# Reading an antibody interface on a MafI family immunity protein

The target is a MafI family immunity protein from Actinomycetes, possibly one domain of a larger chain. Immunity proteins generally protect bacteria from a partner toxin.

Target sequence: MEPDYFMWVAAELRELASRLRGRLSDSAERLVEEYVSVNELGLALESLVDALAEAEQPVSADERATMLALANPMGLQDEVTRALAFCPLP

The binder is an antibody Fv, a heavy-chain and a light-chain variable domain, numbered sequentially along each chain.

Starting design: VH: QVQLVQSGAEVKKPGASVKVSCKASGYTPDFYSTNWVRQAPGQGLEWMGWIRGDGELTNYAQKVQGRVTMTADTSTSTAYMDLRSLRSDDTAVYYCARPDHSGGYWSKYVWSVWGQGTTVTVSS VL: DIVMTQTPLSLSVTPGQPASISCKSSQSVVSQYDITLLYWYLQKPGQPPQLLIYEASNRFSGVPDRFSGSGSGTDFTLKISRVEAEDVGIYYCMQRVQRPYTFGQGTKVEIK

Structure prediction before any mutation:
Amino acid sequence: MEPDYFMWVAAELRELASRLRGRLSDSAERLVEEYVSVNELGLALESLVDALAEAEQPVSADERATMLALANPMGLQDEVTRALAFCPLP
Amino acid sequence: QVQLVQSGAEVKKPGASVKVSCKASGYTPDFYSTNWVRQAPGQGLEWMGWIRGDGELTNYAQKVQGRVTMTADTSTSTAYMDLRSLRSDDTAVYYCARPDHSGGYWSKYVWSVWGQGTTVTVSS
Amino acid sequence: DIVMTQTPLSLSVTPGQPASISCKSSQSVVSQYDITLLYWYLQKPGQPPQLLIYEASNRFSGVPDRFSGSGSGTDFTLKISRVEAEDVGIYYCMQRVQRPYTFGQGTKVEIK
């Protein structure tokens, strides 16, 4: 088990959500933080990308790279890629 | 499963306004969007725009820009579409549509849930 | 705007025979991640549209396997291998790659 890994992912998700402030609704921000706080890191990432895709929000190449890097170890590549298909580049 | 229930049929005169409601049954986070699509008699489907469930973000088709206002009431899970300065060519069935977010990832971004439609007739 | 052009606009089919509907887009409906944002709907008489096919070729849950979608880029086809009475209605393709989201004109399918 990798406690340091989960702490790293949680920190990355919080930093990412902070960068996306303004592109996420208040309820989406709260949901992502709620999932992170209970160590449901996959659900946090899914909720974050779902909220962006539903609102067709722009997502930069760097932000996409971060999301996909988080997705790979969790087996969420397809989910994140499908969400990002609805997000324009800035 | 989410269901969408729309308000009843409306008969209006040119120049009036109409406000159509679309209530989602069941729980839905307010960051999911509701799309509005209309269909004139004997015609195809025309996308009008979408609104995020919290009411804070909208996107309107250019064709109706300036005459449409979409709003949302998070406490009742209801989206509204208000169309002003009605013309006879606004006569249509108006639909709300959205994904069913209780399914797998493949279902999250497809408009699989449609309201029953609201007939709006504009005649003098 | 992306124009979606369906052919034929009307199709009269003997029960049990195949049907094929073409949808052409005026520009690519393929996303940055090679996901085709092309959808097929059926609108039965008196009903709202119902989703049949998503991402060009995937059957939506509960859709019979006699329906299949294919195509790439700008050219798409919906096939019904054996038309049944319940398949009567108007079929629409729709793209979601670019706002405004646009539908084809519709193809009315009826039984001979």

The site on the target combines helical surface with nearby loops. Acidic residues (D50, E54, E56, D78, E79) lie near basic ones (R64, R82), and A85 and F86 offer a greasy patch. In the starting model, the heavy-chain covers S25 to E54 and reaches R82, while the light-chain covers E56, R82 and F86.

Every structure and every binding outcome below is computed by a structure prediction model; none has been measured in an assay. The template is the best design so far, at first the starting design.

## The light-chain edge, L3 and L1

What happens when light-chain Y101, in CDR-L3, becomes arginine (Y101R)?

Prediction: the mutant is a far poorer predicted binder, and the template stays. Y101 hydrogen-bonds to target E56 and lies against it; R101 forms a salt bridge with E56 instead. Opposite charge alone evidently does not compensate here, perhaps because the aromatic ring is gone.

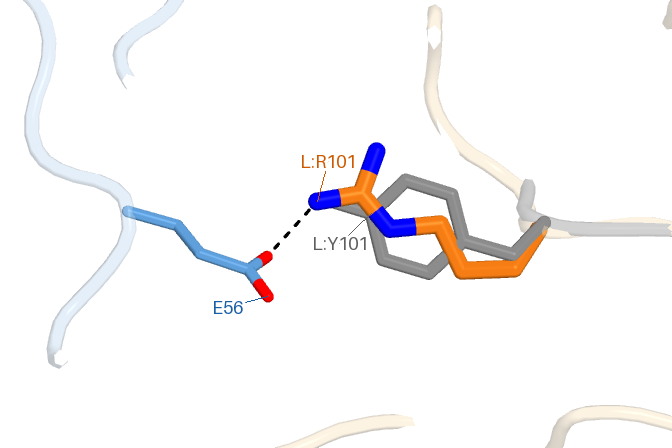
Light-chain Y101R beside target E56, with the old side chain gray, the new one orange, the target's residue blue, and the old binder laid onto the new pose. In every panel, a dashed line is a polar contact in that particular model; the discussion ignores those that don't recur across predictions.

What if light-chain Q32 in CDR-L1 and Y101 in CDR-L3 change together, as Q32E/Y101H?

Prediction: the double mutation is predicted to improve binding, and this mutant becomes the template. H101 keeps the hydrogen bond to target E56 and, unlike arginine, is still aromatic, which may help. E32, like Q32, only skirts target R64 and L89. The pair was not separated, so neither mutation earns the credit alone.

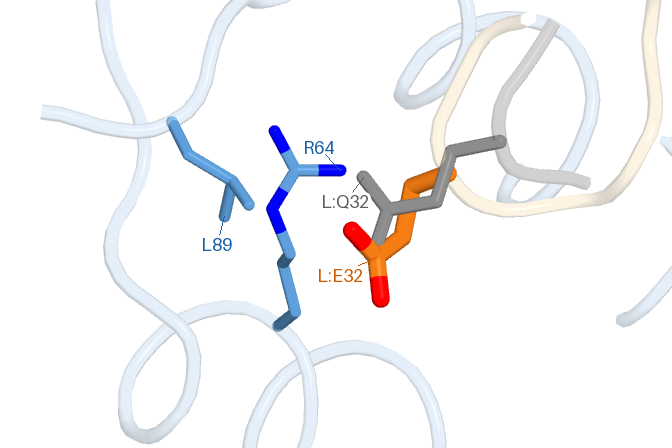
Light-chain Q32E, with target R64 and L89.

## The heavy-chain H1 and H2 loops

Can heavy-chain D54, in CDR-H2, be replaced by threonine (D54T)?

Prediction: the mutation is predicted to impair binding, so the template is kept. D54 hydrogen-bonds to target S25 and rests against S27; T54 merely comes near both. Losing the charged, hydrogen-bonding group is a likely reason. The salt bridge between heavy-chain R52 and target E54 also disappears.

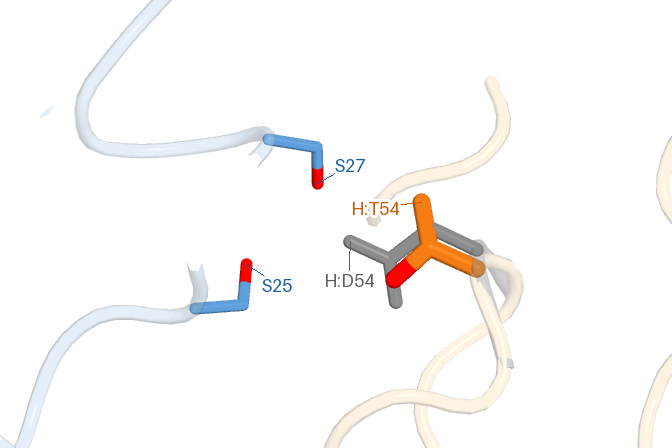
Heavy-chain D54T, with target S25 and S27.

What do heavy-chain S33D, in CDR-H1, and light-chain R96G, in CDR-L3, do together?

Prediction: the pair is predicted to destabilize the complex severely, and the template stands. S33 sits close to target E54, while R96 forms a salt bridge with target E56 and lies against F86. The model places neither replacement with confidence. An acid near E54 and the loss of a positive charge near E56 could both hurt, but their shares are unknown.

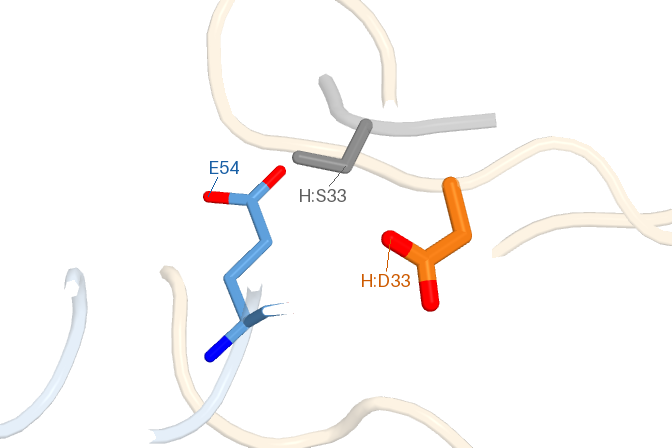
Heavy-chain S33D, with target E54.

How does the template respond to heavy-chain S33N, in CDR-H1, with light-chain I35Y, in CDR-L1?

Prediction: binding is expected to be essentially unchanged, and the template remains. N33 hydrogen-bonds to the backbone of target E54. Y35 adds a hydrogen bond to T81 and contacts with T81 and R82, while keeping A85. Against these gains, heavy-chain R52 loses its salt bridge with target E54, a possible offset.

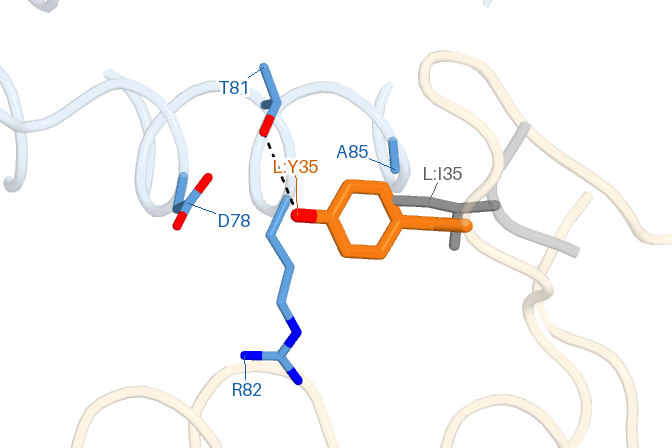
Light-chain I35Y, with target D78, T81, R82 and A85.

## The light-chain L1 loop and the greasy patch

What if light-chain S31, in CDR-L1, becomes tyrosine while R96, in CDR-L3, becomes methionine (S31Y/R96M)?

Prediction: this mutant is expected to be a much weaker binder, and the template does not change. Y31 gains hydrogen bonds to target R64 and the backbone of C87, and touches L84 as well as A85. M96 still lies against F86 but cannot make the salt bridge with E56. That lost charge pairing may matter, though the whole pose also shifts and the two mutations are not separated.

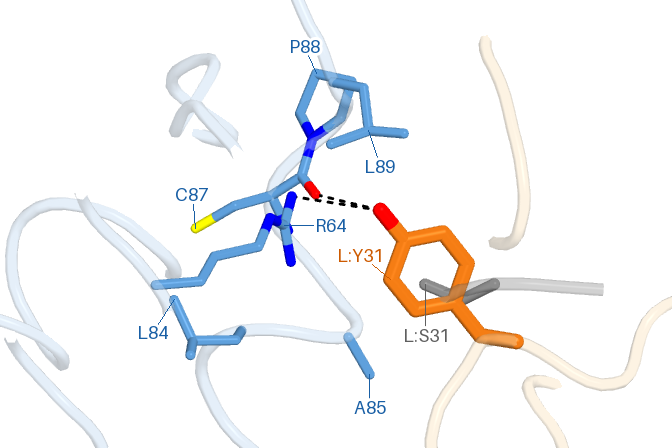
Light-chain S31Y, with target R64, L84, A85, C87, P88 and L89.

How do heavy-chain Y105V, in CDR-H3, and light-chain L37F, in CDR-L1, fare together?

Prediction: the double mutant is a far poorer predicted binder, leaving the template in place. Y105 covers target D78, E79 and R82 and makes a backbone hydrogen bond to R82; V105 keeps only contacts with E79 and R82. F37 still meets F86, as L37 does. The smaller side chain at 105 may cover too little, but the pair cannot assign blame.

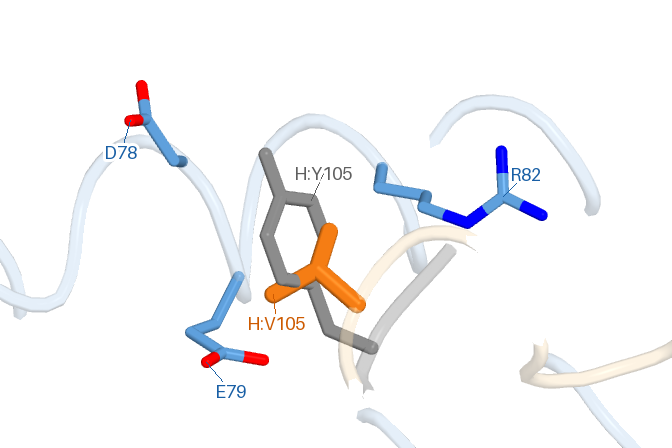
Heavy-chain Y105V, with target D78, E79 and R82.

And light-chain L37 changed on its own, to valine (L37V)?

Prediction: the mutation is predicted to impair binding strongly, and the template holds. V37 still touches target F86, so the direct contact does not explain the size of the loss. Elsewhere, heavy-chain W50 loses its contacts with target E54, while heavy-chain D30 and F31 gain contacts with S27, A28 and A51. The cause remains unclear.

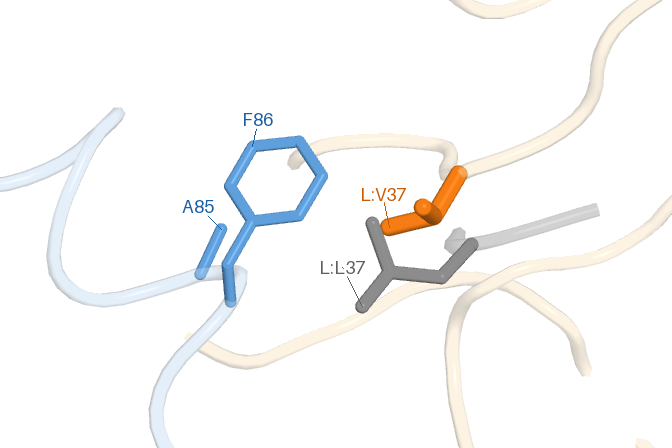
Light-chain L37V, with target A85 and F86.

## The H3 tip and the H2 rim

Does heavy-chain S107, in CDR-H3, need its hydroxyl (S107A)?

Prediction: the mutant is predicted to bind about as well as the template, which is retained. Both side chains only approach target R82, so there is little contact to lose. Nearby, heavy-chain Y109 no longer lies against R82, with no visible penalty.

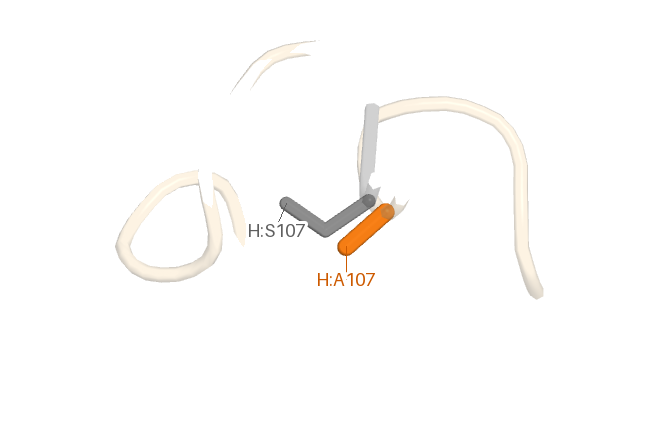
Heavy-chain S107A, with no target residue close enough to be drawn.

Can heavy-chain R52, in CDR-H2, become histidine (R52H)?

Prediction: no real change in binding is expected, and the template carries on. R52 hydrogen-bonds to target S25 and pairs with E54; H52 gives up both and lies against A55. Heavy-chain F31 gains contacts with target A28 and S47, which may help cover the loss.

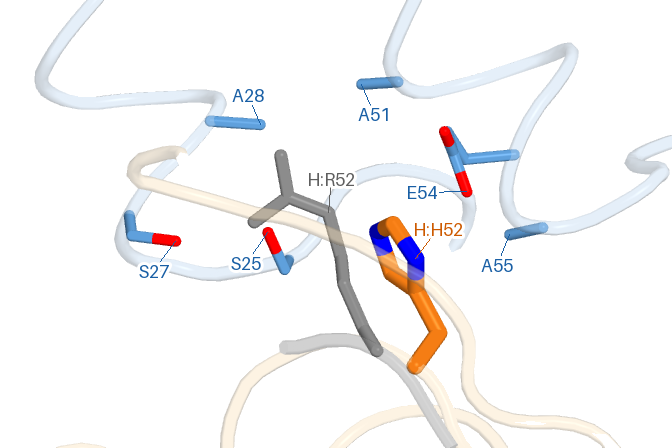
Heavy-chain R52H, with target S25, S27, A28, A51, E54 and A55.

What follows from heavy-chain S33T, in CDR-H1, plus D54K, in CDR-H2?

Prediction: the pair is predicted to destabilize the complex by a wide margin, and the template survives. T33 gains a hydrogen bond to the backbone of target E54. K54, however, loses the contacts of D54 with S25 and S27 and sits near target R30, also positive. That repulsion is a plausible reason, although S33T was not tested alone.

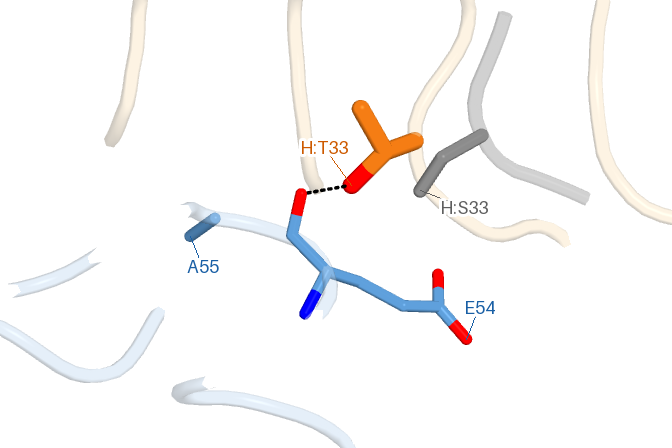
Heavy-chain S33T, with target E54 and A55.

What if two acids change, heavy-chain E56T in CDR-H2 and light-chain E32D in CDR-L1?

Prediction: the mutant is expected to match the template, so nothing is carried forward. Heavy-chain E56 hydrogen-bonds to target S27 and to the backbone of D26 and S27, yet its negative charge is also close to D26. T56 has no steady contact. Relief from that like charge may balance the lost bonds, as may the new salt bridge from light-chain D32 to target R64.

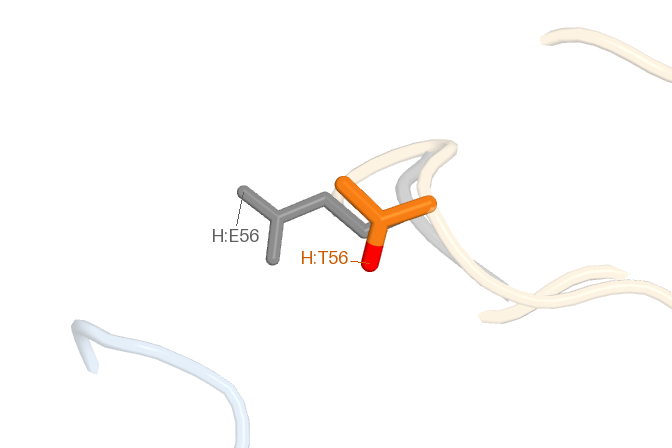
Heavy-chain E56T, with the old binder laid onto the new pose and no target residue close enough to be drawn.

## Across both chains, from S25 to R82

How does the complex take heavy-chain L57S, in CDR-H2, with light-chain E55K, in CDR-L2?

Prediction: the double mutant is expected to be a far weaker binder, and the template is untouched. L57 lies against target S25, and light-chain E55 forms a salt bridge with R82. Neither replacement holds a steady contact. Reversing the charge opposite R82 is a likely problem, but the lost leucine may contribute too.

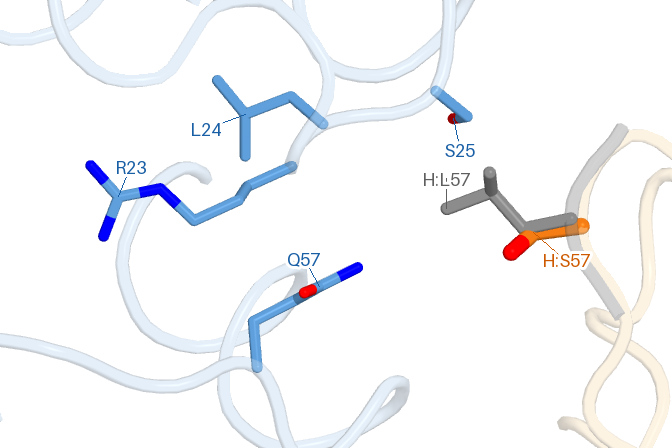
Heavy-chain L57S, with target R23, L24, S25 and Q57.

Can heavy-chain W50, in CDR-H2, become arginine while light-chain R99, in CDR-L3, becomes asparagine (W50R/R99N)?

Prediction: binding is predicted to stay level, and the template is kept. R50 still lies against target A55 and hydrogen-bonds to its backbone, but leaves E54. N99 loses the salt bridge with target E56 and only comes near it. The new positive charge at 50, in this acidic area, may offset the one removed at 99.

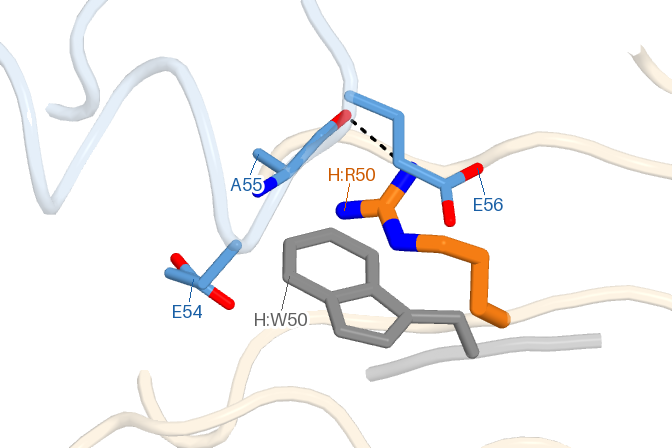
Heavy-chain W50R, with target E54, A55 and E56.

What does an acid do in place of heavy-chain W106, in CDR-H3 (W106D)?

Prediction: the mutant is a better predicted binder and becomes the new template. W106 rests against target R82 and makes a backbone hydrogen bond to it; D106 only approaches R82. Its negative charge may suit that basic neighbor, though no salt bridge is seen. Heavy-chain D30 also gains hydrogen bonds to target S25 and S27, and F31 meets A51.

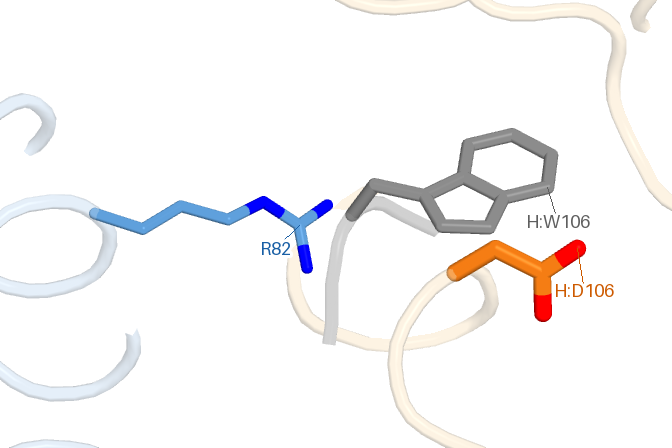
Heavy-chain W106D, with target R82.

## The H1 and L1 loops again

What if heavy-chain Y32, in CDR-H1, becomes leucine and light-chain E32, in CDR-L1, returns to glutamine (Y32L/E32Q)?

Prediction: the pair is expected to leave binding unchanged, and the template stays. L32 still lies against target E54, and Q32 stays near R64, A85 and L89 just as E32 does. Such similar contacts fit a flat result.

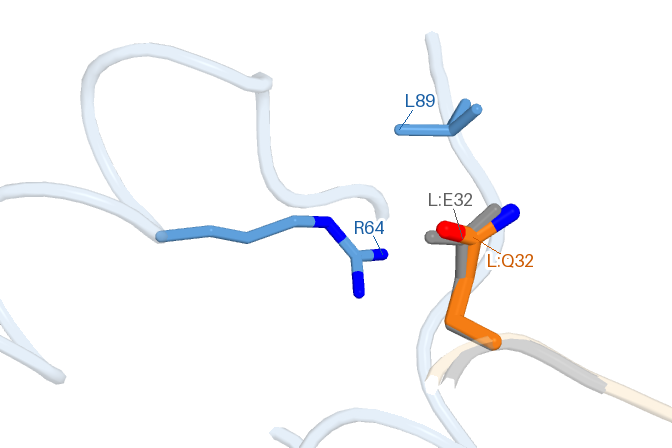
Light-chain E32Q, with target R64 and L89.

Can light-chain Y33, in CDR-L1, give up its ring for an acid (Y33D)?

Prediction: the mutant is on par with the template, which is not replaced. Y33 lies against target L68, T81 and L84. D33 drops L68 and T81, keeps L84, touches A85 and forms a salt bridge with R64. Charge pairing may make up for the lost packing.

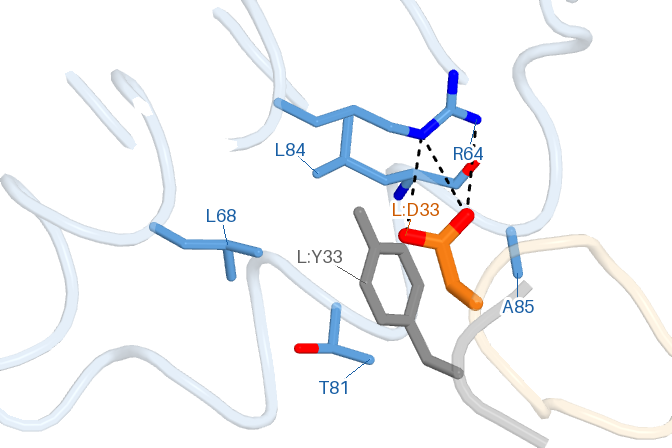
Light-chain Y33D, with target R64, L68, T81, L84 and A85.

## The final design and what the site wants

The best design carries light-chain Q32E/Y101H and heavy-chain W106D, and is predicted to bind far better than the starting design.

Final design: VH: QVQLVQSGAEVKKPGASVKVSCKASGYTPDFYSTNWVRQAPGQGLEWMGWIRGDGELTNYAQKVQGRVTMTADTSTSTAYMDLRSLRSDDTAVYYCARPDHSGGYDSKYVWSVWGQGTTVTVSS VL: DIVMTQTPLSLSVTPGQPASISCKSSQSVVSEYDITLLYWYLQKPGQPPQLLIYEASNRFSGVPDRFSGSGSGTDFTLKISRVEAEDVGIYYCMQRVQRPHTFGQGTKVEIK

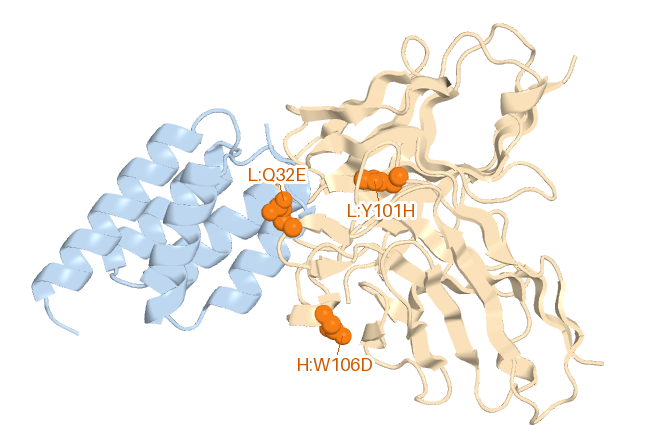
The whole final complex, with the target pale blue, the binder pale orange, and the side chains that differ from the start shown as orange spheres.

The predictions favor matching charge to each part of the site. Near target E56, they favor arginine at light-chain 96: both mutants lacking it fare far worse, though always with a second mutation. At light-chain 101, histidine does well alongside Q32E, whereas arginine fails alone. Near target R82, they favor an acid at heavy-chain 106 and advise against lysine at light-chain 55, the latter seen only in a pair.

Beside target S25 and S27, heavy-chain D54 is worth keeping: threonine is worse alone, and lysine far worse in a pair. Against F86, leucine is the safest choice at light-chain 37, since valine fails alone and phenylalanine fails in a pair. A large aromatic at heavy-chain 105 also looks prudent, with the same doubt.

Close to target E54, heavy-chain 33 accepts asparagine in a neutral pair; aspartate and threonine appear only in pairs that lose badly. Heavy-chain 52 and 107 and light-chain 33 tolerate the single mutations tried. Heavy-chain K108, which pairs with target D50, and Y109, which reaches F86, persist in the final model but were never tested.

Finally, a contact gained is not a gain in predicted binding. Heavy-chain W50 leaves target E54 in mutants that improve, stay level and fail alike.